# A nanobody against a bacterial nucleotidyltransferase

The target is a bacterial nucleotidyltransferase, or possibly one domain of it. The site spans strands, helices and loops, with exposed aromatic and aliphatic side chains bordered by charged ones.

Target sequence: MKKTKNGKEIIKILRQNYKVISNTYGVVSIAVFGSYAKNKQKKRSDIDIFVELKEKYKTFDNFMELKFFLEKIVGRKIDLLIKESIREELKSRIFKEAVYV

Starting nanobody: DVQLVESGGGLVQPGGSLRLSCAASGFTISTYNIGWFRQAPGKEREFIGAIISKYNRTYYAVSEKGRFTISRDNSKNTLYLQMNSLRPEDTAVYYCAAGRADSGYLTSEFTVYYWGQGTLVTVSS

Here is the predicted structure of the unmutated complex.
Amino acid sequence: MKKTKNGKEIIKILRQNYKVISNTYGVVSIAVFGSYAKNKQKKRSDIDIFVELKEKYKTFDNFMELKFFLEKIVGRKIDLLIKESIREELKSRIFKEAVYV
Amino acid sequence: DVQLVESGGGLVQPGGSLRLSCAASGFTISTYNIGWFRQAPGKEREFIGAIISKYNRTYYAVSEKGRFTISRDNSKNTLYLQMNSLRPEDTAVYYCAAGRADSGYLTSEFTVYYWGQGTLVTVSS
Repeated sequence: MKKTKNGKEIIKILRQNYKVISNTYGVVSIAVFGSYAKNKQKKRSDIDIFVELKEKYKTFDNFMELKFFLEKIVGRKIDLLIKESIREELKSRIFKEAVYV
Repeated sequence: DVQLVESGGGLVQPGGSLRLSCAASGFTISTYNIGWFRQAPGKEREFIGAIISKYNRTYYAVSEKGRFTISRDNSKNTLYLQMNSLRPEDTAVYYCAAGRADSGYLTSEFTVYYWGQGTLVTVSS
């Protein structure tokens, strides 16, 4: 019976793949937030992740390829978003709970 | 004043089809990322699909691939969701959503700036 990965395990996987995340997809920073960052995830919870991308890597195709790559390496659906696109009213809360890779 | 008003929800039999509309006012939909979310009873709101205005491309959640079609009519400032082969698990309140084109890709509710009030779709025999 497979256990649901926790936030620490997710962070470890992301760190192990950081070269690809950074070099291939142009990620400047990457963080986990939401239930996985607070260790409150349920078995159906998506993993909430935000990234900063280098400007020339801010394309829809690159964003979607990054999302699929992250889902492949962590084995679960990812709610990926660009840090700057978070609604202003949510930023303070999300940034406080975020765990950077 | 920005408004998104969904319509077209109702009762439909399994296997049926339904077309939802979302009339926008207070902004031009061709300049925003605009799309659909839904929320089934007792579940989290989930992304269905969106039109990404910068590229004029439509993206769908994997689970809805092939059954749903998103389109828009810029002259009527209206977004549509055509739903085919409906199943009881498609029963939900369907929401129109808009996010700024210059700040993200509307695949997450955390990037949604404007929500409609929702329209109920019930799939039942």

All structures and outcomes here are computed rather than measured. Residues are numbered sequentially along each chain, not by an antibody scheme.

In the starting model, the binder's CDR2 gathers around target F60, while CDR3 reaches across target F63 and I82 to a hydrophobic patch formed by F33, L81, L90 and I94. Each design is made from the current lead and compared with it, beginning with this nanobody.

## The loops around target F60 and L81

The first design swaps Y to H at position 105 and T to S at position 107, both in CDR3. Y105 lies against target F60, F63 and I82, while T107 only grazes target F63, D79 and L80. The result is a large predicted loss, and the binder cannot be placed reliably. Histidine is probably too small and polar for that hydrophobic surface, though the serine may share the blame.

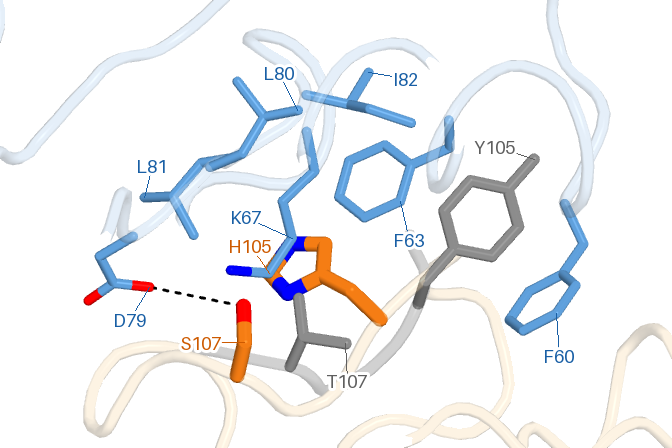
Y to H at position 105 and T to S at position 107 near target F60, F63, D79 and I82, with old side chains gray, new ones orange and target residues blue. Dashes in these pictures mark polar contacts in a single prediction; the discussion ignores those that don't recur across predictions.

Next come I to V at position 52 in CDR2 and F to I at position 110 in CDR3. I52 touches target F60. F110 covers target F33, L81, L90 and I94, and its backbone hydrogen-bonds to that of target R87. This design ranks far lower and yields no trustworthy complex. Both side chains shrink, so packing may suffer in either loop or both.

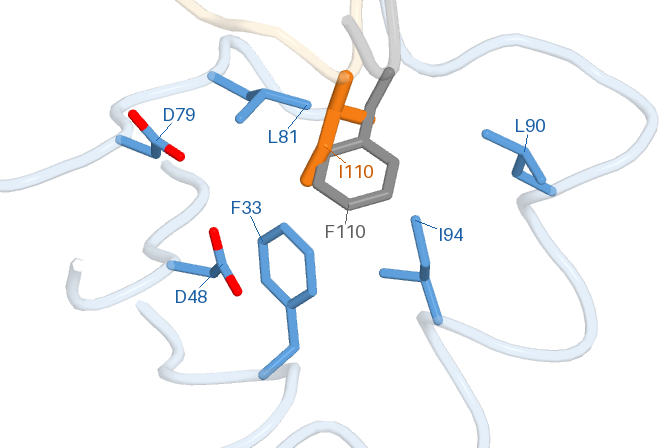
F to I at position 110 among target F33, L81, L90 and I94.

Y to W at position 55 enlarges a CDR2 ring that rests on target F60. The modelled interaction gets weaker. Tryptophan lies against target T59 instead, which suggests that the larger ring does not fit where tyrosine sits and gives up an aromatic partner for a smaller, more polar one.

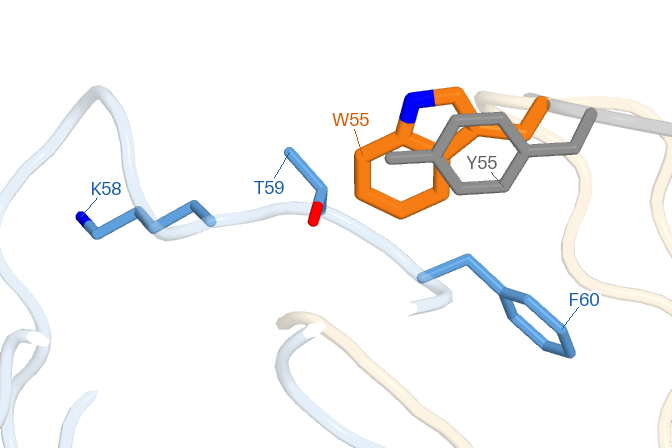
Y to W at position 55 beside target K58, T59 and F60.

V to Q at position 112 alters a CDR3 residue whose backbone hydrogen-bonds to target R87. The swap is computed to be strongly unfavorable, leaving the binding mode uncertain. Glutamine has the same backbone atoms, so that contact alone does not explain the loss. The branched valine may help hold the loop in shape.

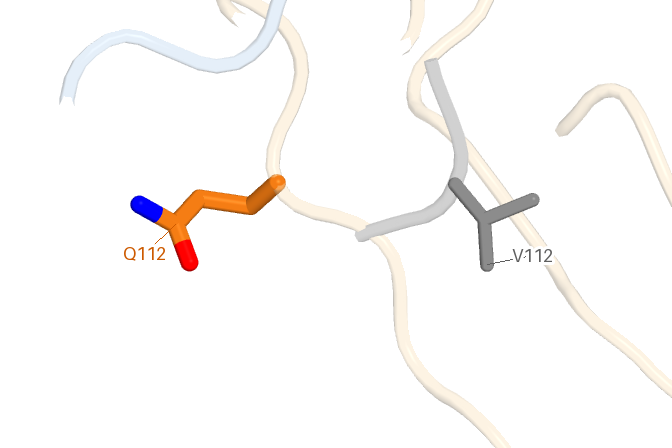
V to Q at position 112, laid onto the earlier design's pose, with no target residue close enough to draw.

T to K at position 107 puts a long cation where threonine brushes target F63, D79 and L80. It is predicted to impair binding severely, and no convincing arrangement emerges. Lysine could in principle pair with target D79, but this spot may be too cramped or too hydrophobic for it.

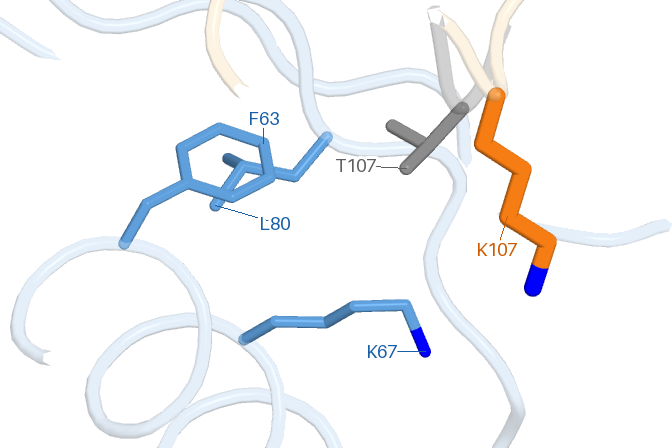
T to K at position 107 near target F63, K67 and L80.

Another CDR3 design combines E to D at position 109 with F to K at position 110. E109 has no consistent partner, whereas F110 occupies the patch around target F33 and L81. The design ranks lower. K110 still lies along target F33, L81 and L90 and forms salt bridges with D48 and D79, but loses the I94 contact and the backbone bond to R87. Binder D109 sits near the like charge of target D79, and binder S103 loses a hydrogen bond to target S85. The salt bridges apparently do not cover these costs.

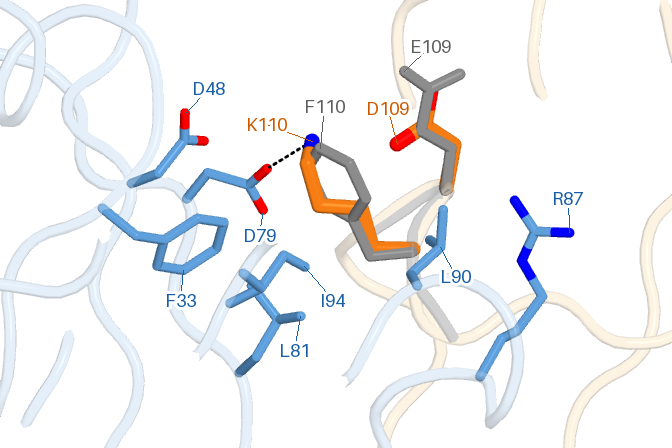
F to K at position 110 and E to D at position 109, with target F33, D48, D79, L81 and L90.

K to G at position 54 removes a CDR2 side chain that makes no lasting contact with the target. The outcome is a predicted loss. Glycine makes no steady contact either, but CDR3 shifts: Y105 gains target T59 and a hydrogen bond to the F60 backbone, while binder S103 stops packing against target S85. Added flexibility or the missing positive charge could be responsible.

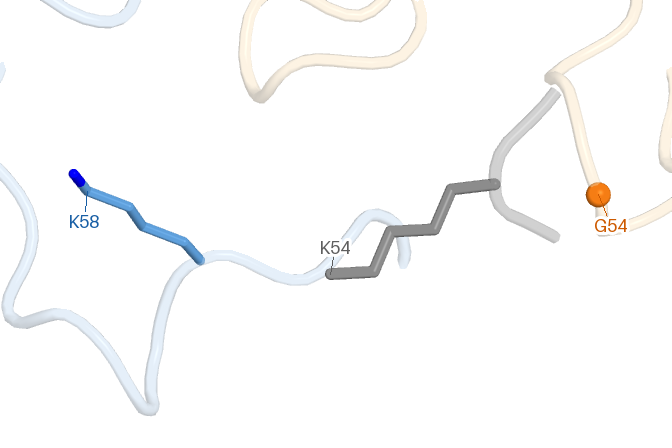
K to G at position 54 near target K58.

Y to M at position 105 is paired with E to W at position 109. The tyrosine contacts target F60, F63 and I82, and the glutamate has no steady contact. The modelled interaction gets much weaker, with no dependable structure to inspect. As with histidine at 105, losing the six-membered ring may matter, but neither design isolates that position, and the bulky tryptophan could itself be disruptive.

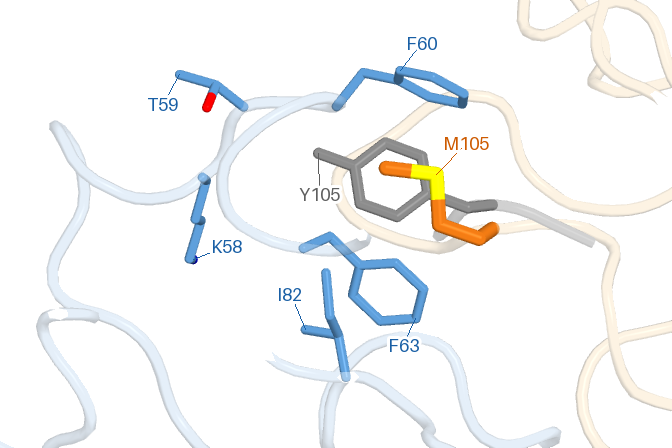
Y to M at position 105 against target F60, F63 and I82.

## The rim at target S85 and the aromatic surface

S to A at position 103 removes a hydroxyl from CDR3. The serine rests against target S85 and hydrogen-bonds to it through the backbone. This is a predicted gain, and the design becomes the current lead. Alanine keeps the packing but not the hydrogen bonds, so the contacts do not explain the improvement. Perhaps a methyl group costs less to shield from water, or suits the loop's conformation better.

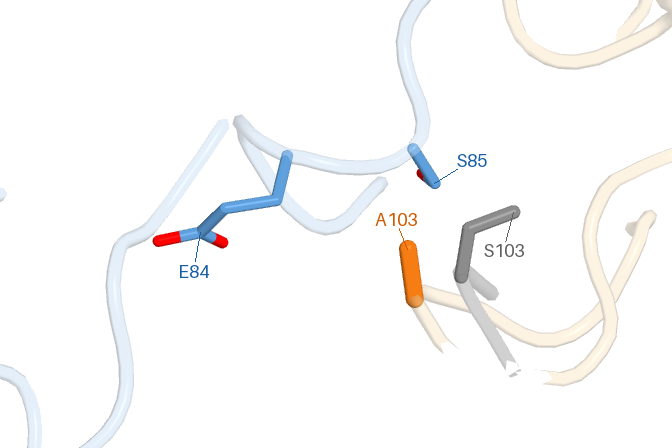
S to A at position 103 beside target E84 and S85.

With A103 in place, K to E at position 54 reverses the charge of the CDR2 lysine, which still has no steady partner. The swap is computed to be unfavorable. E54 now touches target F60, and binder Y55 leaves it. Binder Y105 trades target I82 for T59 and a bond to the F60 backbone, while binder F110 loses its backbone bond to target R87. Since glycine also ranks lower here, the lysine may contribute through its charge or by positioning CDR2.

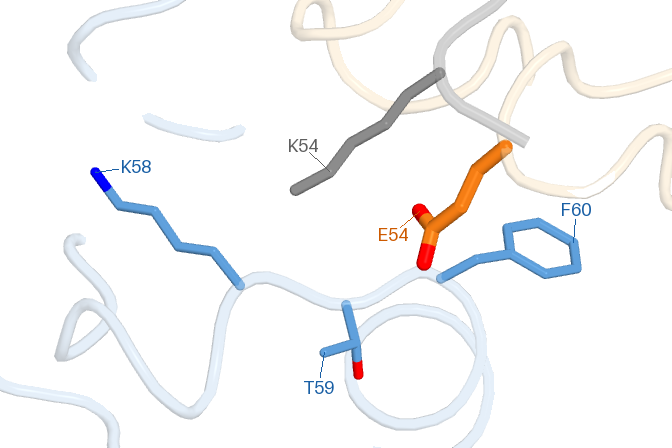
K to E at position 54 near target K58, T59 and F60.

The next design swaps Y to F at position 105 and T to E at position 111. Y105 sits on target F60, F63 and I82, and T111 on target L81 and S85. It ranks higher, and both swaps join A103 in the current lead. F105 keeps the tyrosine's partners and adds target T59, while E111 keeps the threonine's and adds a hydrogen bond to target S85. Elsewhere, binder V62 meets target F68, binder Y55 leaves target F60, and binder R57 loses its salt bridge with target D61. A less polar ring and the new hydrogen bond could each help, and their effects cannot be separated.

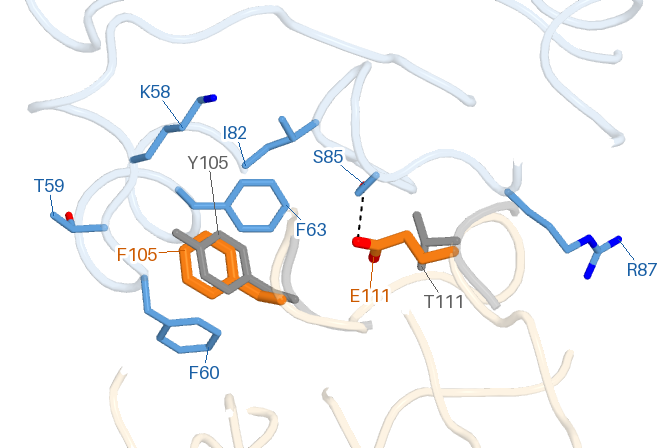
Y to F at position 105 and T to E at position 111, with target T59, F60, F63, I82 and S85.

## CDR3 along the target's hydrophobic face

A to Y at position 103 comes with F to Y at position 110. In the current lead, A103 touches target E84 and S85, while F110 contacts target F33, D48, L81 and L90 and bonds to the R87 backbone. Predicted binding is essentially unchanged, and neither swap is kept. Y103 has the same partners as alanine. Y110 hydrogen-bonds to target D48 and picks up D79 and I94 but loses L90. Both positions appear to have room for tyrosine, although opposing effects could be cancelling.

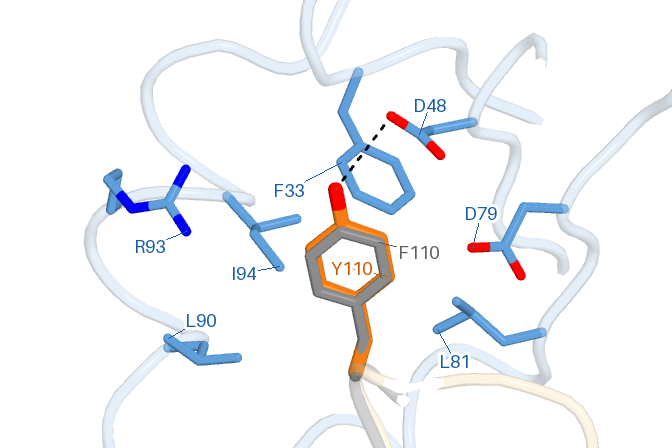
F to Y at position 110 among target F33, D48, D79, L81 and I94.

T to F at position 107 introduces a ring where threonine now packs against target F63. It is predicted to impair binding. The phenylalanine reaches target M64 instead, while binder V62 loses target F68 and binder F110 loses target D48. Taken with the lysine result, this suggests that large side chains fit poorly here, charged or not.

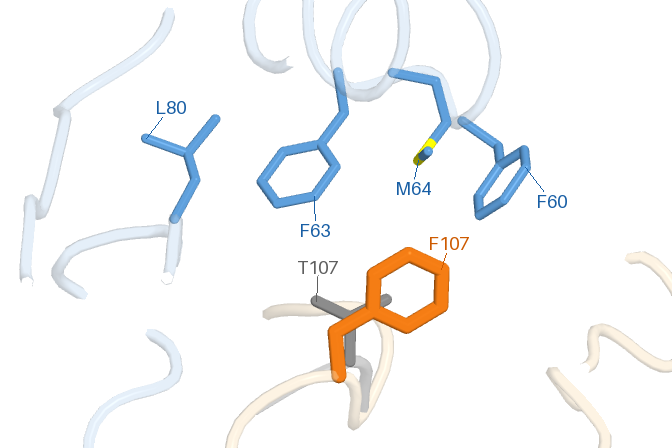
T to F at position 107 near target F60, F63, M64 and L80.

F to A at position 110 and E to H at position 111 change adjacent residues. F110 covers the patch around target F33, L81 and L90, and E111 lies against target L81 and S85, hydrogen-bonding to the latter. The predicted loss is large, and the binder has no well-defined placement. Alanine probably leaves the patch uncovered, and histidine may not reproduce the glutamate's bond.

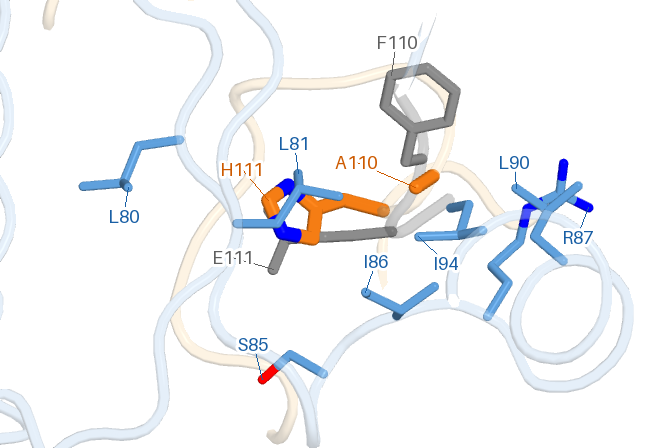
F to A at position 110 and E to H at position 111, with target L81, S85, R87 and L90.

A to E at position 103 is combined with F to L at position 110. The alanine sits against target E84 and S85, and the phenylalanine against target F33, D48, L81 and L90. The modelled interaction gets stronger, making this the current lead. E103 keeps alanine's contacts and forms a salt bridge with target K58, despite the like charge of target E84 nearby. L110 retains target F33, L81 and L90 and the backbone bond to R87, but no longer touches D48. Binder V62 also leaves target F68. The salt bridge plausibly helps while leucine supplies enough hydrophobic bulk, though neither swap is tested alone.

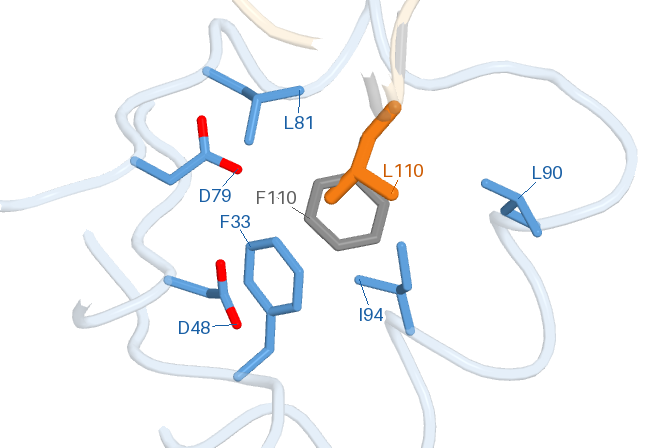
F to L at position 110 among target F33, D48, L81 and L90.

## Polar contacts around the hydrophobic face

E to V at position 111 replaces the glutamate that lies on target L81 and hydrogen-bonds to S85 with a short, nonpolar residue. The design ranks far lower. Valine keeps only the packing against target S85. CDR2 also rearranges: binder K54 loses a salt bridge that the current lead makes with target E55, and binder Y55 loses a bond to the target K58 backbone. Binder I52, R57 and Y59 regain target F60, D61 and M64 respectively, and binder R100 moves away from the like charge of target K91, evidently without compensating. Glutamate's reach and hydrogen bond may help set how the whole binder sits.

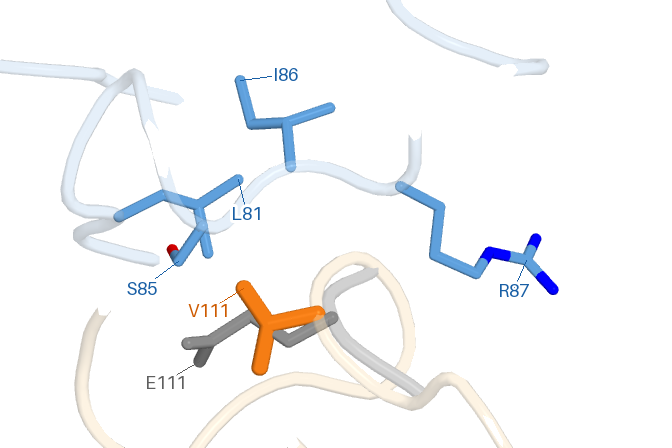
E to V at position 111 beside target L81, S85, I86 and R87.

Y to D at position 55 replaces the CDR2 tyrosine that now hydrogen-bonds to the backbone of target K58. The ranking hardly moves, and the current lead stays. Aspartate finds no regular partner, so that bond seems to be worth little. The earlier loss with tryptophan may reflect its bulk, or the different arrangement of CDR2 in the starting design.

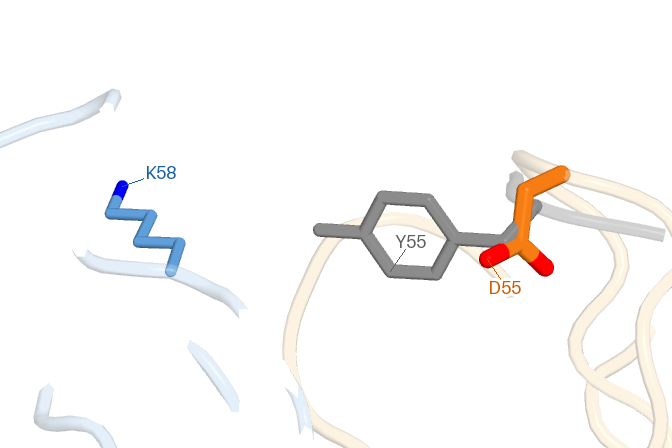
Y to D at position 55 near target K58.

S to W at position 108 is paired with Y to S at position 113, both in CDR3. S108 hydrogen-bonds to target D79 and touches L81, while Y113 lies against target R87 and bonds to the E88 backbone. The pair is computed to be highly unfavorable, and the model settles on no reliable complex. Tryptophan may crowd a small polar site, and serine is probably too short to make the tyrosine's contacts. Either could account for the loss.

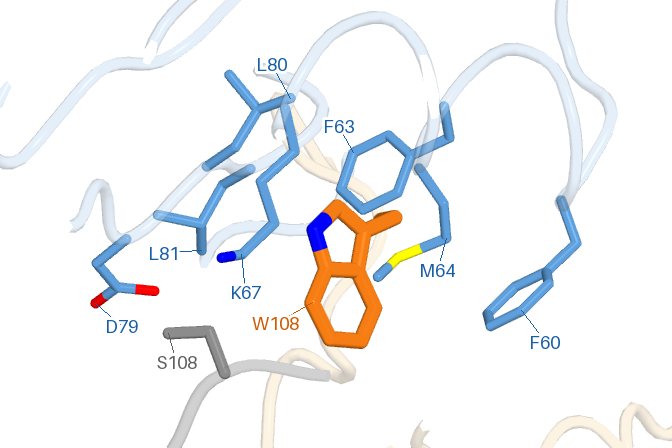
S to W at position 108, laid onto the earlier design's pose, with target F63, K67, D79, L80 and L81.

## The whole interface

The best design overall is the one that introduces E103 and L110. Relative to the start, it carries S to E at position 103, Y to F at position 105, F to L at position 110 and T to E at position 111, all in CDR3. It ranks far higher than the starting nanobody, and its interface is predicted with confidence.

Its sequence: DVQLVESGGGLVQPGGSLRLSCAASGFTISTYNIGWFRQAPGKEREFIGAIISKYNRTYYAVSEKGRFTISRDNSKNTLYLQMNSLRPEDTAVYYCAAGRADEGFLTSELEVYYWGQGTLVTVSS

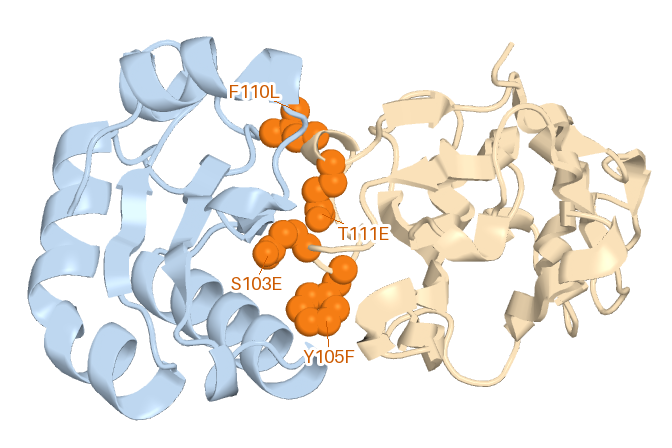
The whole final complex, with the target pale blue, the binder pale orange and the side chains that differ from the start as orange spheres.

The predictions favor a binder whose CDR3 covers both hydrophobic parts of this site. Binder position 105 suits a phenyl ring against target F60, F63 and I82. Position 110 suits a substantial hydrophobic side chain, not necessarily aromatic, against target F33, L81 and L90, with its backbone bonded to target R87.

Around these, the favored contacts are polar: binder E103 pairs with target K58, and binder E111 hydrogen-bonds to target S85. The models also favor keeping the binder's small T107, its V112 and its K54, which ends up paired with target E55. Binder S108 and Y113 look worth preserving, although they are only tested together, whereas position 55 can do without its ring in the best design.

The changes predicted to impair binding on their own are large side chains at binder position 107, valine at 111, glutamine at 112, tryptophan at 55, and glycine or glutamate at 54. Paired swaps also argue, less directly, against histidine or methionine at 105 and against alanine, isoleucine or lysine at 110.